# A nanobody against a viral glutaredoxin-related protein

The starting design was a 119-residue nanobody (VHH) set against a glutaredoxin-related protein from unclassified Caudoviricetes.

Target sequence: MFKIYGRNGCSSCVQAKALLESKGIPLEYLSIGKDYDLQKFMSFNPSHKTFPLITRVVEGVEKYVGGLTELKEILK

Starting design: EVQLQESGGGLVQAGGSLRLSCAASGRTISDSIVGWFRQAPGKEREFVAEITGSGGRTYYADSVKGRFTISRDNAKNTVYLQMNSLKPEDTAVYYCAATSYDDDDRLYWGQGTQVTVSS

This is the structural model for those sequences.
Amino acid sequence: MFKIYGRNGCSSCVQAKALLESKGIPLEYLSIGKDYDLQKFMSFNPSHKTFPLITRVVEGVEKYVGGLTELKEILK
Amino acid sequence: EVQLQESGGGLVQAGGSLRLSCAASGRTISDSIVGWFRQAPGKEREFVAEITGSGGRTYYADSVKGRFTISRDNAKNTVYLQMNSLKPEDTAVYYCAATSYDDDDRLYWGQGTQVTVSS
Repeated sequence: MFKIYGRNGCSSCVQAKALLESKGIPLEYLSIGKDYDLQKFMSFNPSHKTFPLITRVVEGVEKYVGGLTELKEILK
Repeated sequence: EVQLQESGGGLVQAGGSLRLSCAASGRTISDSIVGWFRQAPGKEREFVAEITGSGGRTYYADSVKGRFTISRDNAKNTVYLQMNSLKPEDTAVYYCAATSYDDDDRLYWGQGTQVTVSS
């Protein structure tokens, strides 16, 4: 399962969601200010400066993936 | 594009106060989530305070609760950090960060402002 940490109005977030949906991969979409905050966003990788921020949950462990570019690489 | 400029830093005695400003240009940040972070020499950057867009909810790190207040002035496109009862431990470079609502999907950072609290 993947988690997409996005924001309202984020086209790359929509693309990440659509990519996972198109492959039938389980996902959770989270919106900053509604479902999580800036502190949470920064907690994964302080060098990550774009939306979306994507993580993968495997056996209850949440691991940082990256943004849309990194998601595309993982799903090739 | 959003550009952020922090100001209001300086040297202050312990127990003193400073007000930091994060002024935005390029686009309005009235709906943006804006946060303050700080980094002392040899330490990791840490969260200080955050204010949400509409609704204006605020969140604070435990180390600054009761002493710091984040606020927003949408007419000036500016977010403030009022820092009271300053301690030497508050010495750091303070950065503001803001979300964007344009197509570049970036989290924008300012250049930082130095706060030094002397004993």

Numbering is sequential along each chain and follows no antibody scheme. All structures and binding effects here were computed, and experiments might show something different.

The nanobody met the target with both its framework and its three variable loops, CDR1 to CDR3. Its Phe37, Phe47, Leu107 and Trp109 covered a helical patch formed by target Leu38, Gln39, Phe41 and Met42. Binder Glu50 lay at the start of that helix, while Ile33 bridged target Leu38 and Ile32. CDR3 reached across the neighbouring surface, hydrogen bonding to target Arg7 and Ser12 and pairing its backbone with that of target Lys49 and Phe51.

Each mutant was made from the running best, initially the starting design, and compared with it. All replacements were in the binder.

## The loops facing target Leu38 and Phe51

The first mutant changed isoleucine 33 to proline and aspartate 105 to asparagine. Ile33 had rested against target Ile32 and Leu38, while Asp105 had hydrogen bonded to target Ser12 and paired backbones with Phe51. Predicted affinity decreased. The mutant could not be placed reliably, so its contacts were unknown. Proline may have distorted CDR1, or the charge at 105 may have mattered.

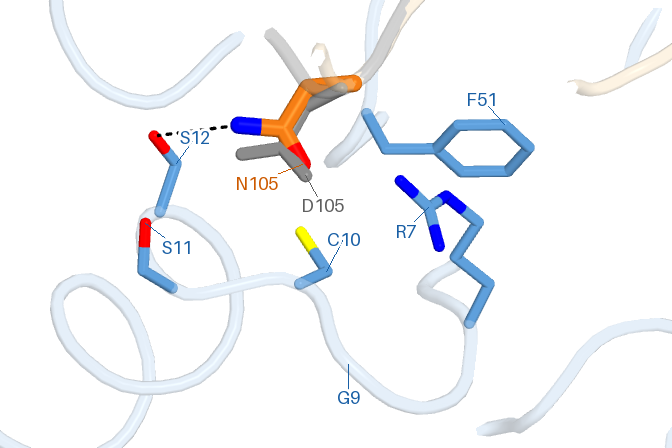
Aspartate 105 to asparagine, with the old side chain gray, the new one orange and target residues including Arg7, Ser12 and Phe51 blue. Dashes in these pictures mark polar contacts in a single prediction; only those that persist from model to model count as bonds in the text.

Glycine 35 to serine came with arginine 57 to leucine. Gly35 had only grazed target Leu38, and Arg57 had no lasting contact. The pair lowered predicted affinity and left the binding position uncertain. Such sparse contacts did not explain the loss.

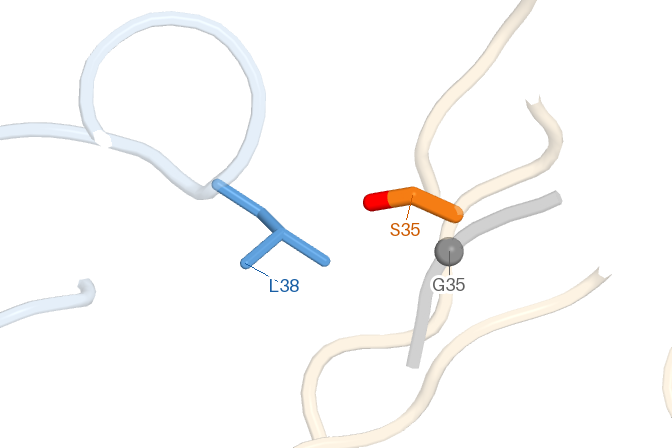
Glycine 35 to serine beside target Leu38.

Isoleucine 33 to proline returned, now with aspartate 105 to glutamine, again altering the residues that met target Ile32 and Leu38, and Ser12 and Phe51. Predicted affinity fell, and no dependable complex emerged. Glutamine, like asparagine, can hydrogen bond but lacks a charge, although the shared proline could have accounted for both results.

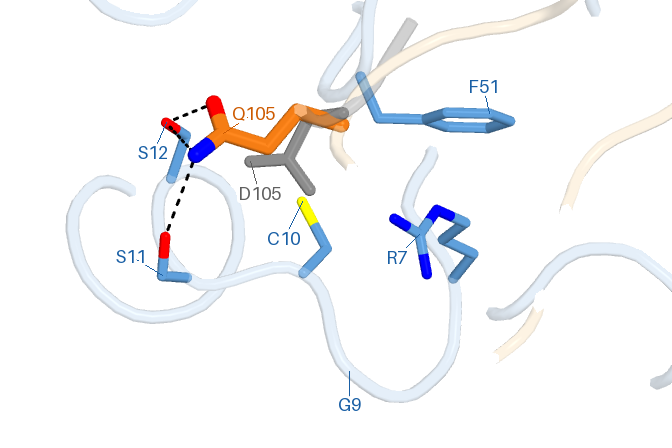
Aspartate 105 to glutamine near target Arg7, Ser12 and Phe51.

Another mutant combined isoleucine 33 to leucine, aspartate 105 to phenylalanine and leucine 107 to isoleucine. Beyond the contacts of Ile33 and Asp105, this involved those of Leu107, which had nestled among target Leu38, Phe41 and Lys49. There was a decrease in predicted affinity, with no trustworthy placement. A phenyl ring cannot hydrogen bond to target Ser12 as aspartate had, and the altered branching at 33 and 107 may also have fitted poorly.

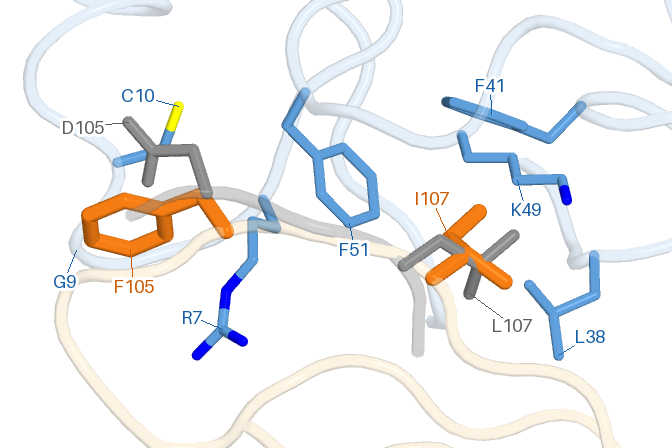
Aspartate 105 to phenylalanine and leucine 107 to isoleucine, with target Leu38, Phe41, Lys49 and Phe51.

Isoleucine 33 to leucine was next joined by glycine 35 to valine and tyrosine 101 to methionine. Ile33 and, more faintly, Gly35 had met target Leu38, while Tyr101 had brushed target Arg7 and Asn8. Predicted affinity dropped. The new contacts were unresolved, but valine, like serine earlier, may have needed more room than position 35 offered.

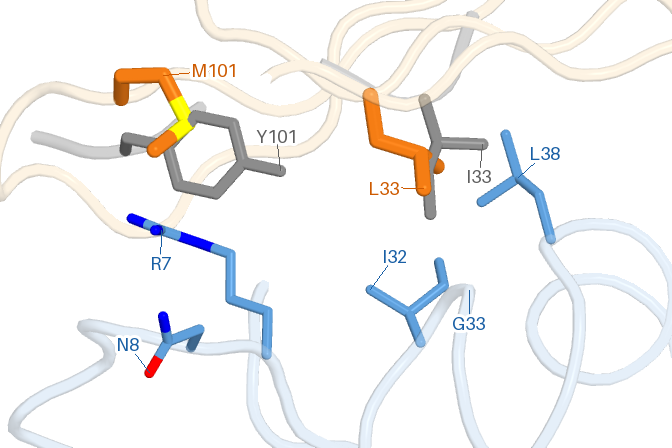
Isoleucine 33 to leucine and tyrosine 101 to methionine, with target Arg7, Asn8, Ile32 and Leu38.

## Contacts with target Lys49, Ile32 and Arg7

Serine 100 to alanine and leucine 107 to threonine altered residues whose backbones had hydrogen bonded to target Arg7 and Lys49, respectively. This mutant had lower predicted affinity and no settled orientation. Both backbone bonds remained chemically possible, so one plausible cost was the exchange of leucine for a smaller, polar side chain against target Leu38 and Phe41.

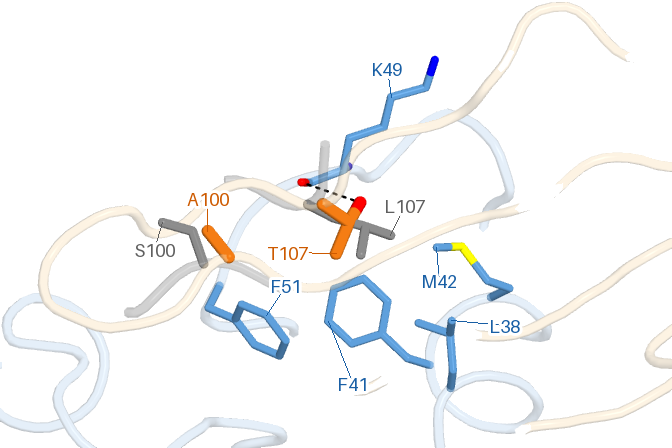
Leucine 107 to threonine and serine 100 to alanine, with target Leu38, Phe41, Lys49 and Phe51.

The next replacements were isoleucine 33 to tyrosine, arginine 57 to threonine and leucine 107 to histidine. Ile33 and Leu107 had both leaned on target Leu38, whereas Arg57 had no regular partner. Predicted affinity declined, and the interface could not be defined. Rigid, partly polar rings may have suited this hydrophobic patch less well than aliphatic chains.

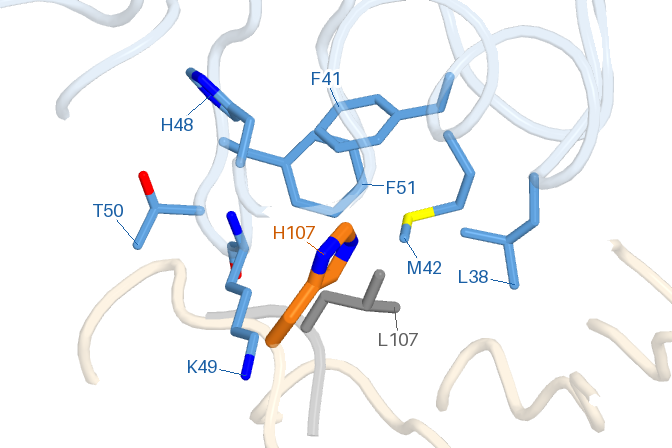
Leucine 107 to histidine among target Leu38, Phe41, Met42 and Lys49.

Isoleucine 33 to alanine was paired with threonine 99 to isoleucine. The old residues had touched target Ile32 and Leu38, and target Phe51, respectively. Predicted affinity went down, with the geometry left in doubt. Alanine probably gave up hydrophobic contact, and isoleucine may have been too large at 99.

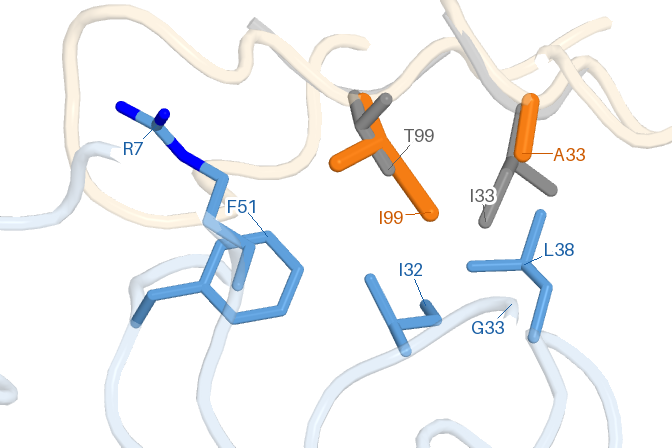
Threonine 99 to isoleucine and isoleucine 33 to alanine, laid onto the earlier design's pose near target Ile32, Leu38 and Phe51.

Threonine 99 to serine and aspartate 102 to glutamate followed. Thr99 had lain against target Phe51, and the backbone of Asp102 had bonded to target Arg7. Together they reduced predicted affinity. No reliable structure showed why, though serine lacks a methyl group that may have served the contact with target Phe51.

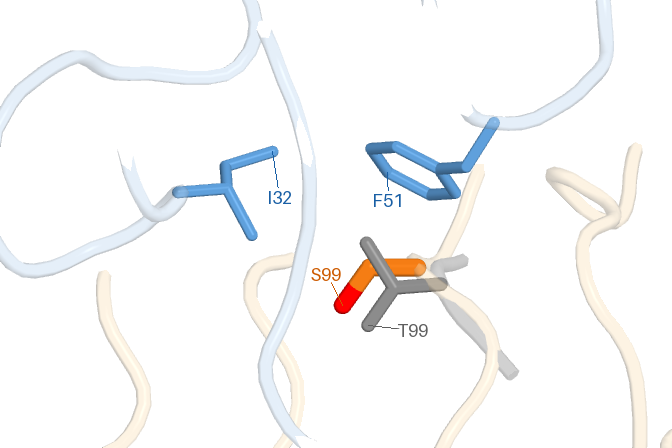
Threonine 99 to serine beside target Ile32 and Phe51.

## CDR2 and its neighbours near target Asp37

Glutamate 50 to tyrosine was combined with threonine 99 to tryptophan. Thr99 had met target Phe51, and Glu50 had hydrogen bonded to the backbone of target Leu38 and Gln39, despite the like charge of target Asp37 nearby. Predicted affinity decreased, and no clear binding mode remained. Any relief of repulsion may have been outweighed by lost hydrogen bonds or by the bulk of the rings.

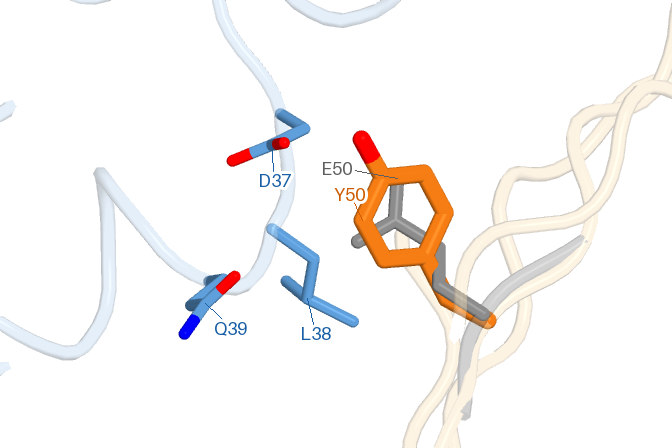
Glutamate 50 to tyrosine, laid onto the earlier design's pose beside target Asp37, Leu38 and Gln39.

Isoleucine 33 to asparagine and arginine 57 to leucine changed one residue in contact with target Ile32 and Leu38 and another with no stable contact. The result was lower predicted affinity and an uncertain placement. A polar amide was probably a poor partner for those aliphatic side chains, although Leu57 had also appeared in an earlier decrease.

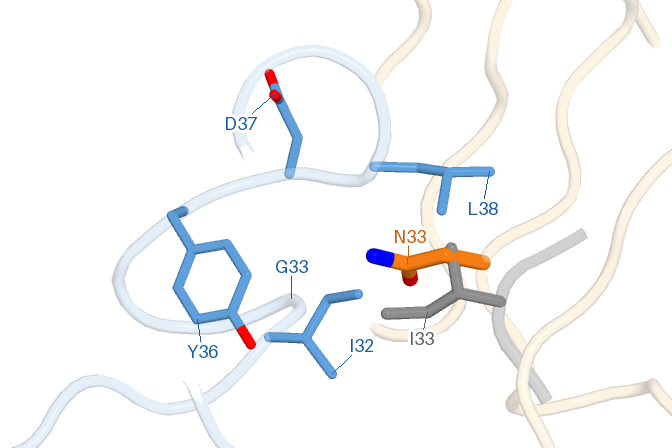
Isoleucine 33 to asparagine near target Ile32, Asp37 and Leu38.

Tyrosine 59 to isoleucine came with serine 100 to proline. Tyr59 had made no persistent contact, and Ser100 had bonded through its backbone to target Arg7. Predicted affinity increased, and this mutant became the running best. Ile59 now rested on target Asp37 and Pro100 on target Arg7 and Phe51, while Thr99 lost its contact with that phenylalanine. The added packing may have explained the gain, but neither replacement was tested alone.

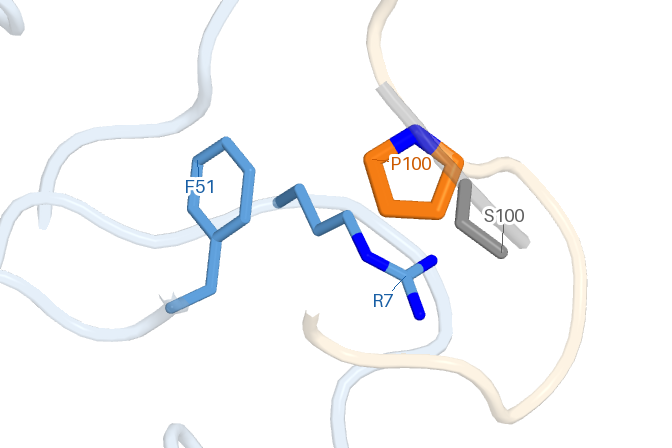
Serine 100 to proline beside target Arg7 and Phe51.

## CDR3 along target Arg7 to Ser12

The next mutant changed threonine 99 to valine, proline 100 back to serine and aspartate 105 to glutamate. In the running best, Thr99 had touched target Leu38, and Pro100 had met target Arg7 and Phe51. Asp105 had formed a salt bridge with target Arg7 alongside its bonds to Ser12 and Phe51. Predicted affinity rose, and all three replacements were carried forward with Ile59.

Val99 fitted against target Arg7, Ile32 and Phe51, and Ser100 recovered its backbone bond to Arg7. Glu105 gave up the salt bridge but kept the other bonds, lay against target Cys10 and Ser11, and hydrogen bonded to the backbone of Ser11 and Ser12. Binder Tyr101, Arg106 and Leu107 gained contacts with target Arg7, Thr50 and Phe51, respectively. The longer acid probably reached the exposed amides at the start of a helix, a favorable place for a negative charge. Valine may also have helped by offering threonine's shape with a wholly nonpolar surface.

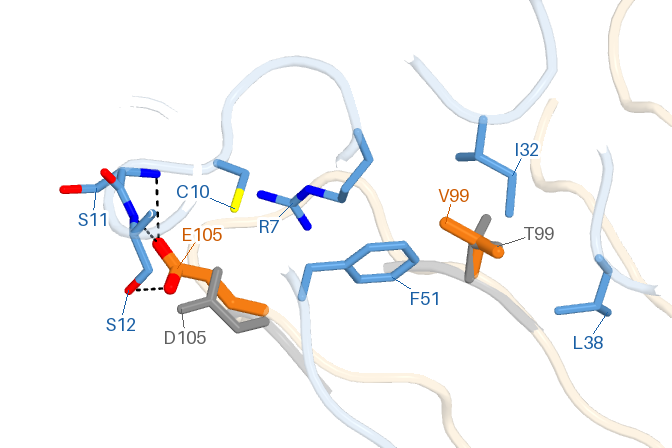
Aspartate 105 to glutamate and threonine 99 to valine, with target Arg7, Cys10, Ser11, Ser12, Ile32 and Phe51.

Aspartate 104 to arginine was then paired with arginine 106 to isoleucine. The backbone of Asp104 had bonded to target Arg7, and Arg106 had lain along target Thr50. An increase in predicted affinity made this the running best. Arg104 found no consistent partner, Ile106 only skimmed target Lys49, Thr50 and Phe51, and Leu107 lost its contact with Phe51. Binder Asp102, however, gained a salt bridge with target Arg7. The new residues' own contacts did not explain the gain, which may have come indirectly from a rearranged loop.

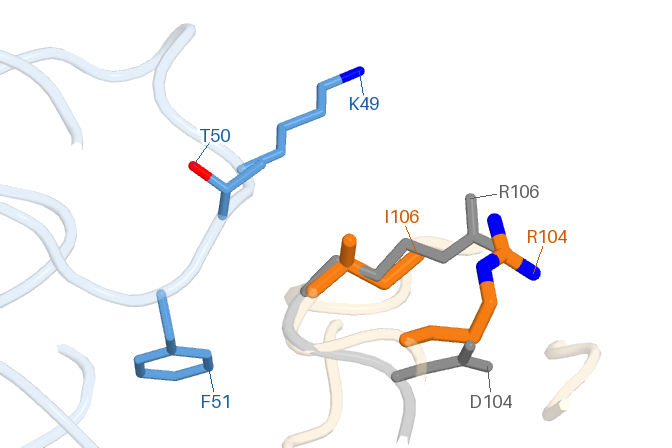
Arginine 106 to isoleucine and aspartate 104 to arginine, with target Lys49, Thr50 and Phe51.

## The binder's acidic contacts and position 99

Glutamate 50 to aspartate and glutamate 105 to phenylalanine replaced the acids bonded to the target backbone at Leu38 and Gln39, and at Ser11 and Ser12. Predicted affinity fell sharply, leaving no credible arrangement. Aspartate may have been too short for the first site, and phenylalanine had no side-chain oxygen to offer the second.

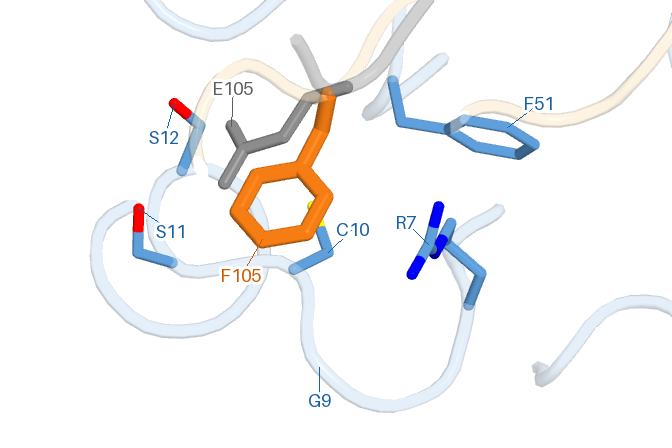
Glutamate 105 to phenylalanine near target Cys10, Ser11, Ser12 and Phe51.

Alanine 97 to isoleucine accompanied valine 99 to phenylalanine. Ala97 had just reached target Leu38, and Val99 had sat among target Arg7, Ile32 and Phe51. The decrease in predicted affinity was large. The new contacts could not be assigned, but both replacements added bulk, making crowding a reasonable guess.

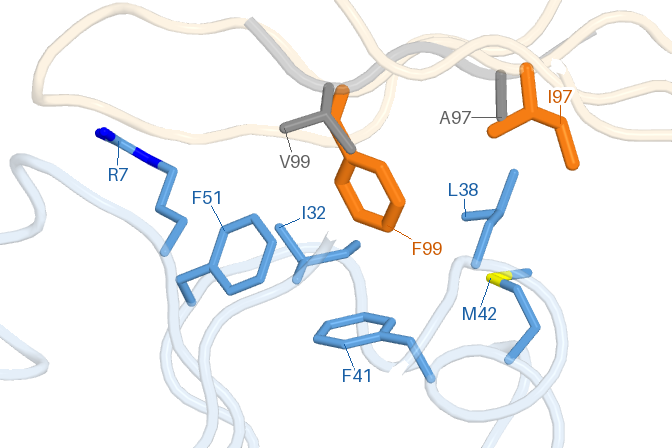
Valine 99 to phenylalanine and alanine 97 to isoleucine, with target Arg7, Ile32, Leu38 and Phe51.

Glutamate 50 to proline was tried with aspartate 102 to proline. Glu50 had held the backbone of target Leu38 and Gln39, and Asp102 had engaged target Arg7 through both backbone and charge. Predicted affinity dropped steeply, and the complex was poorly defined. Proline could supply neither carboxylate interaction and may also have strained the binder's backbone.

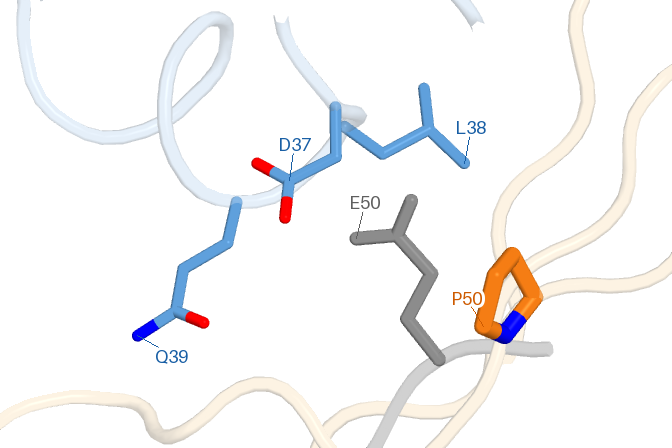
Glutamate 50 to proline beside target Asp37, Leu38 and Gln39.

Valine 99 to phenylalanine was also combined with isoleucine 106 to leucine. Val99 had contacted target Arg7, Ile32 and Phe51, whereas Ile106 had lain at the fringe of target Lys49 to Phe51. This mutant had much lower predicted affinity and could not be positioned with confidence. Because both mutants carrying Phe99 fared badly, an oversized ring was the likelier cause.

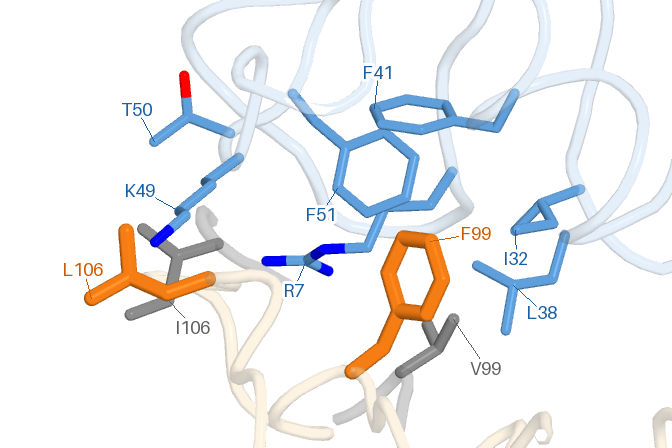
Valine 99 to phenylalanine and isoleucine 106 to leucine, with target Arg7, Ile32, Thr50 and Phe51.

## The interface as a whole

The best design overall carried tyrosine 59 to isoleucine, threonine 99 to valine, aspartate 104 to arginine, aspartate 105 to glutamate and arginine 106 to isoleucine. Its predicted affinity was far above that of the start, and its interface was modelled with moderate confidence.

Final design: EVQLQESGGGLVQAGGSLRLSCAASGRTISDSIVGWFRQAPGKEREFVAEITGSGGRTIYADSVKGRFTISRDNAKNTVYLQMNSLKPEDTAVYYCAAVSYDDREILYWGQGTQVTVSS

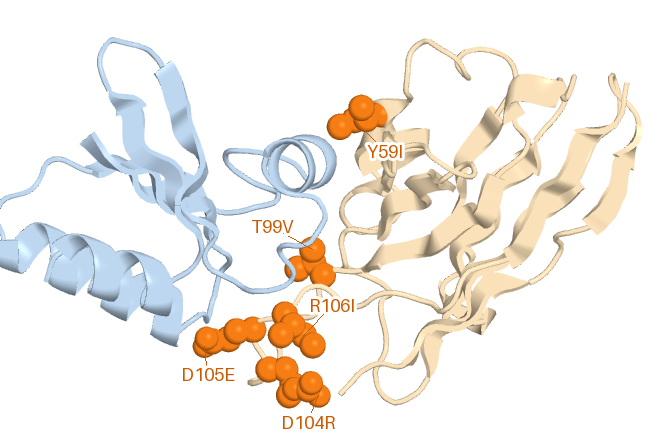
The whole final complex, with the target pale blue, the binder pale orange and side chains that differ from the start as orange spheres.

Since every mutant combined replacements, preferences at single positions remained inferences. The predictions favored a binder with acids at distinct sites: Glu50 at the backbone of target Leu38 and Gln39, Glu105 at target Ser11 and Ser12, and Asp102 beside target Arg7. They also favored hydrophobic cover for target Ile32, Leu38, Phe41, Met42 and Phe51, supplied by Ile33, Leu107, a compact Val99 and the framework's Phe37 and Trp109. Binder Phe47 and Ile59 extended the packing to target Gln39 and Asp37, while the CDR3 backbone paired with target Lys49 and Phe51. Positions 104 and 106 tolerated quite different chemistry.

The predictions went against combinations that replaced Ile33, Glu50 or Leu107, removed the charge at 102 or 105, enlarged Gly35 or Ala97, or put anything bulkier than valine at 99.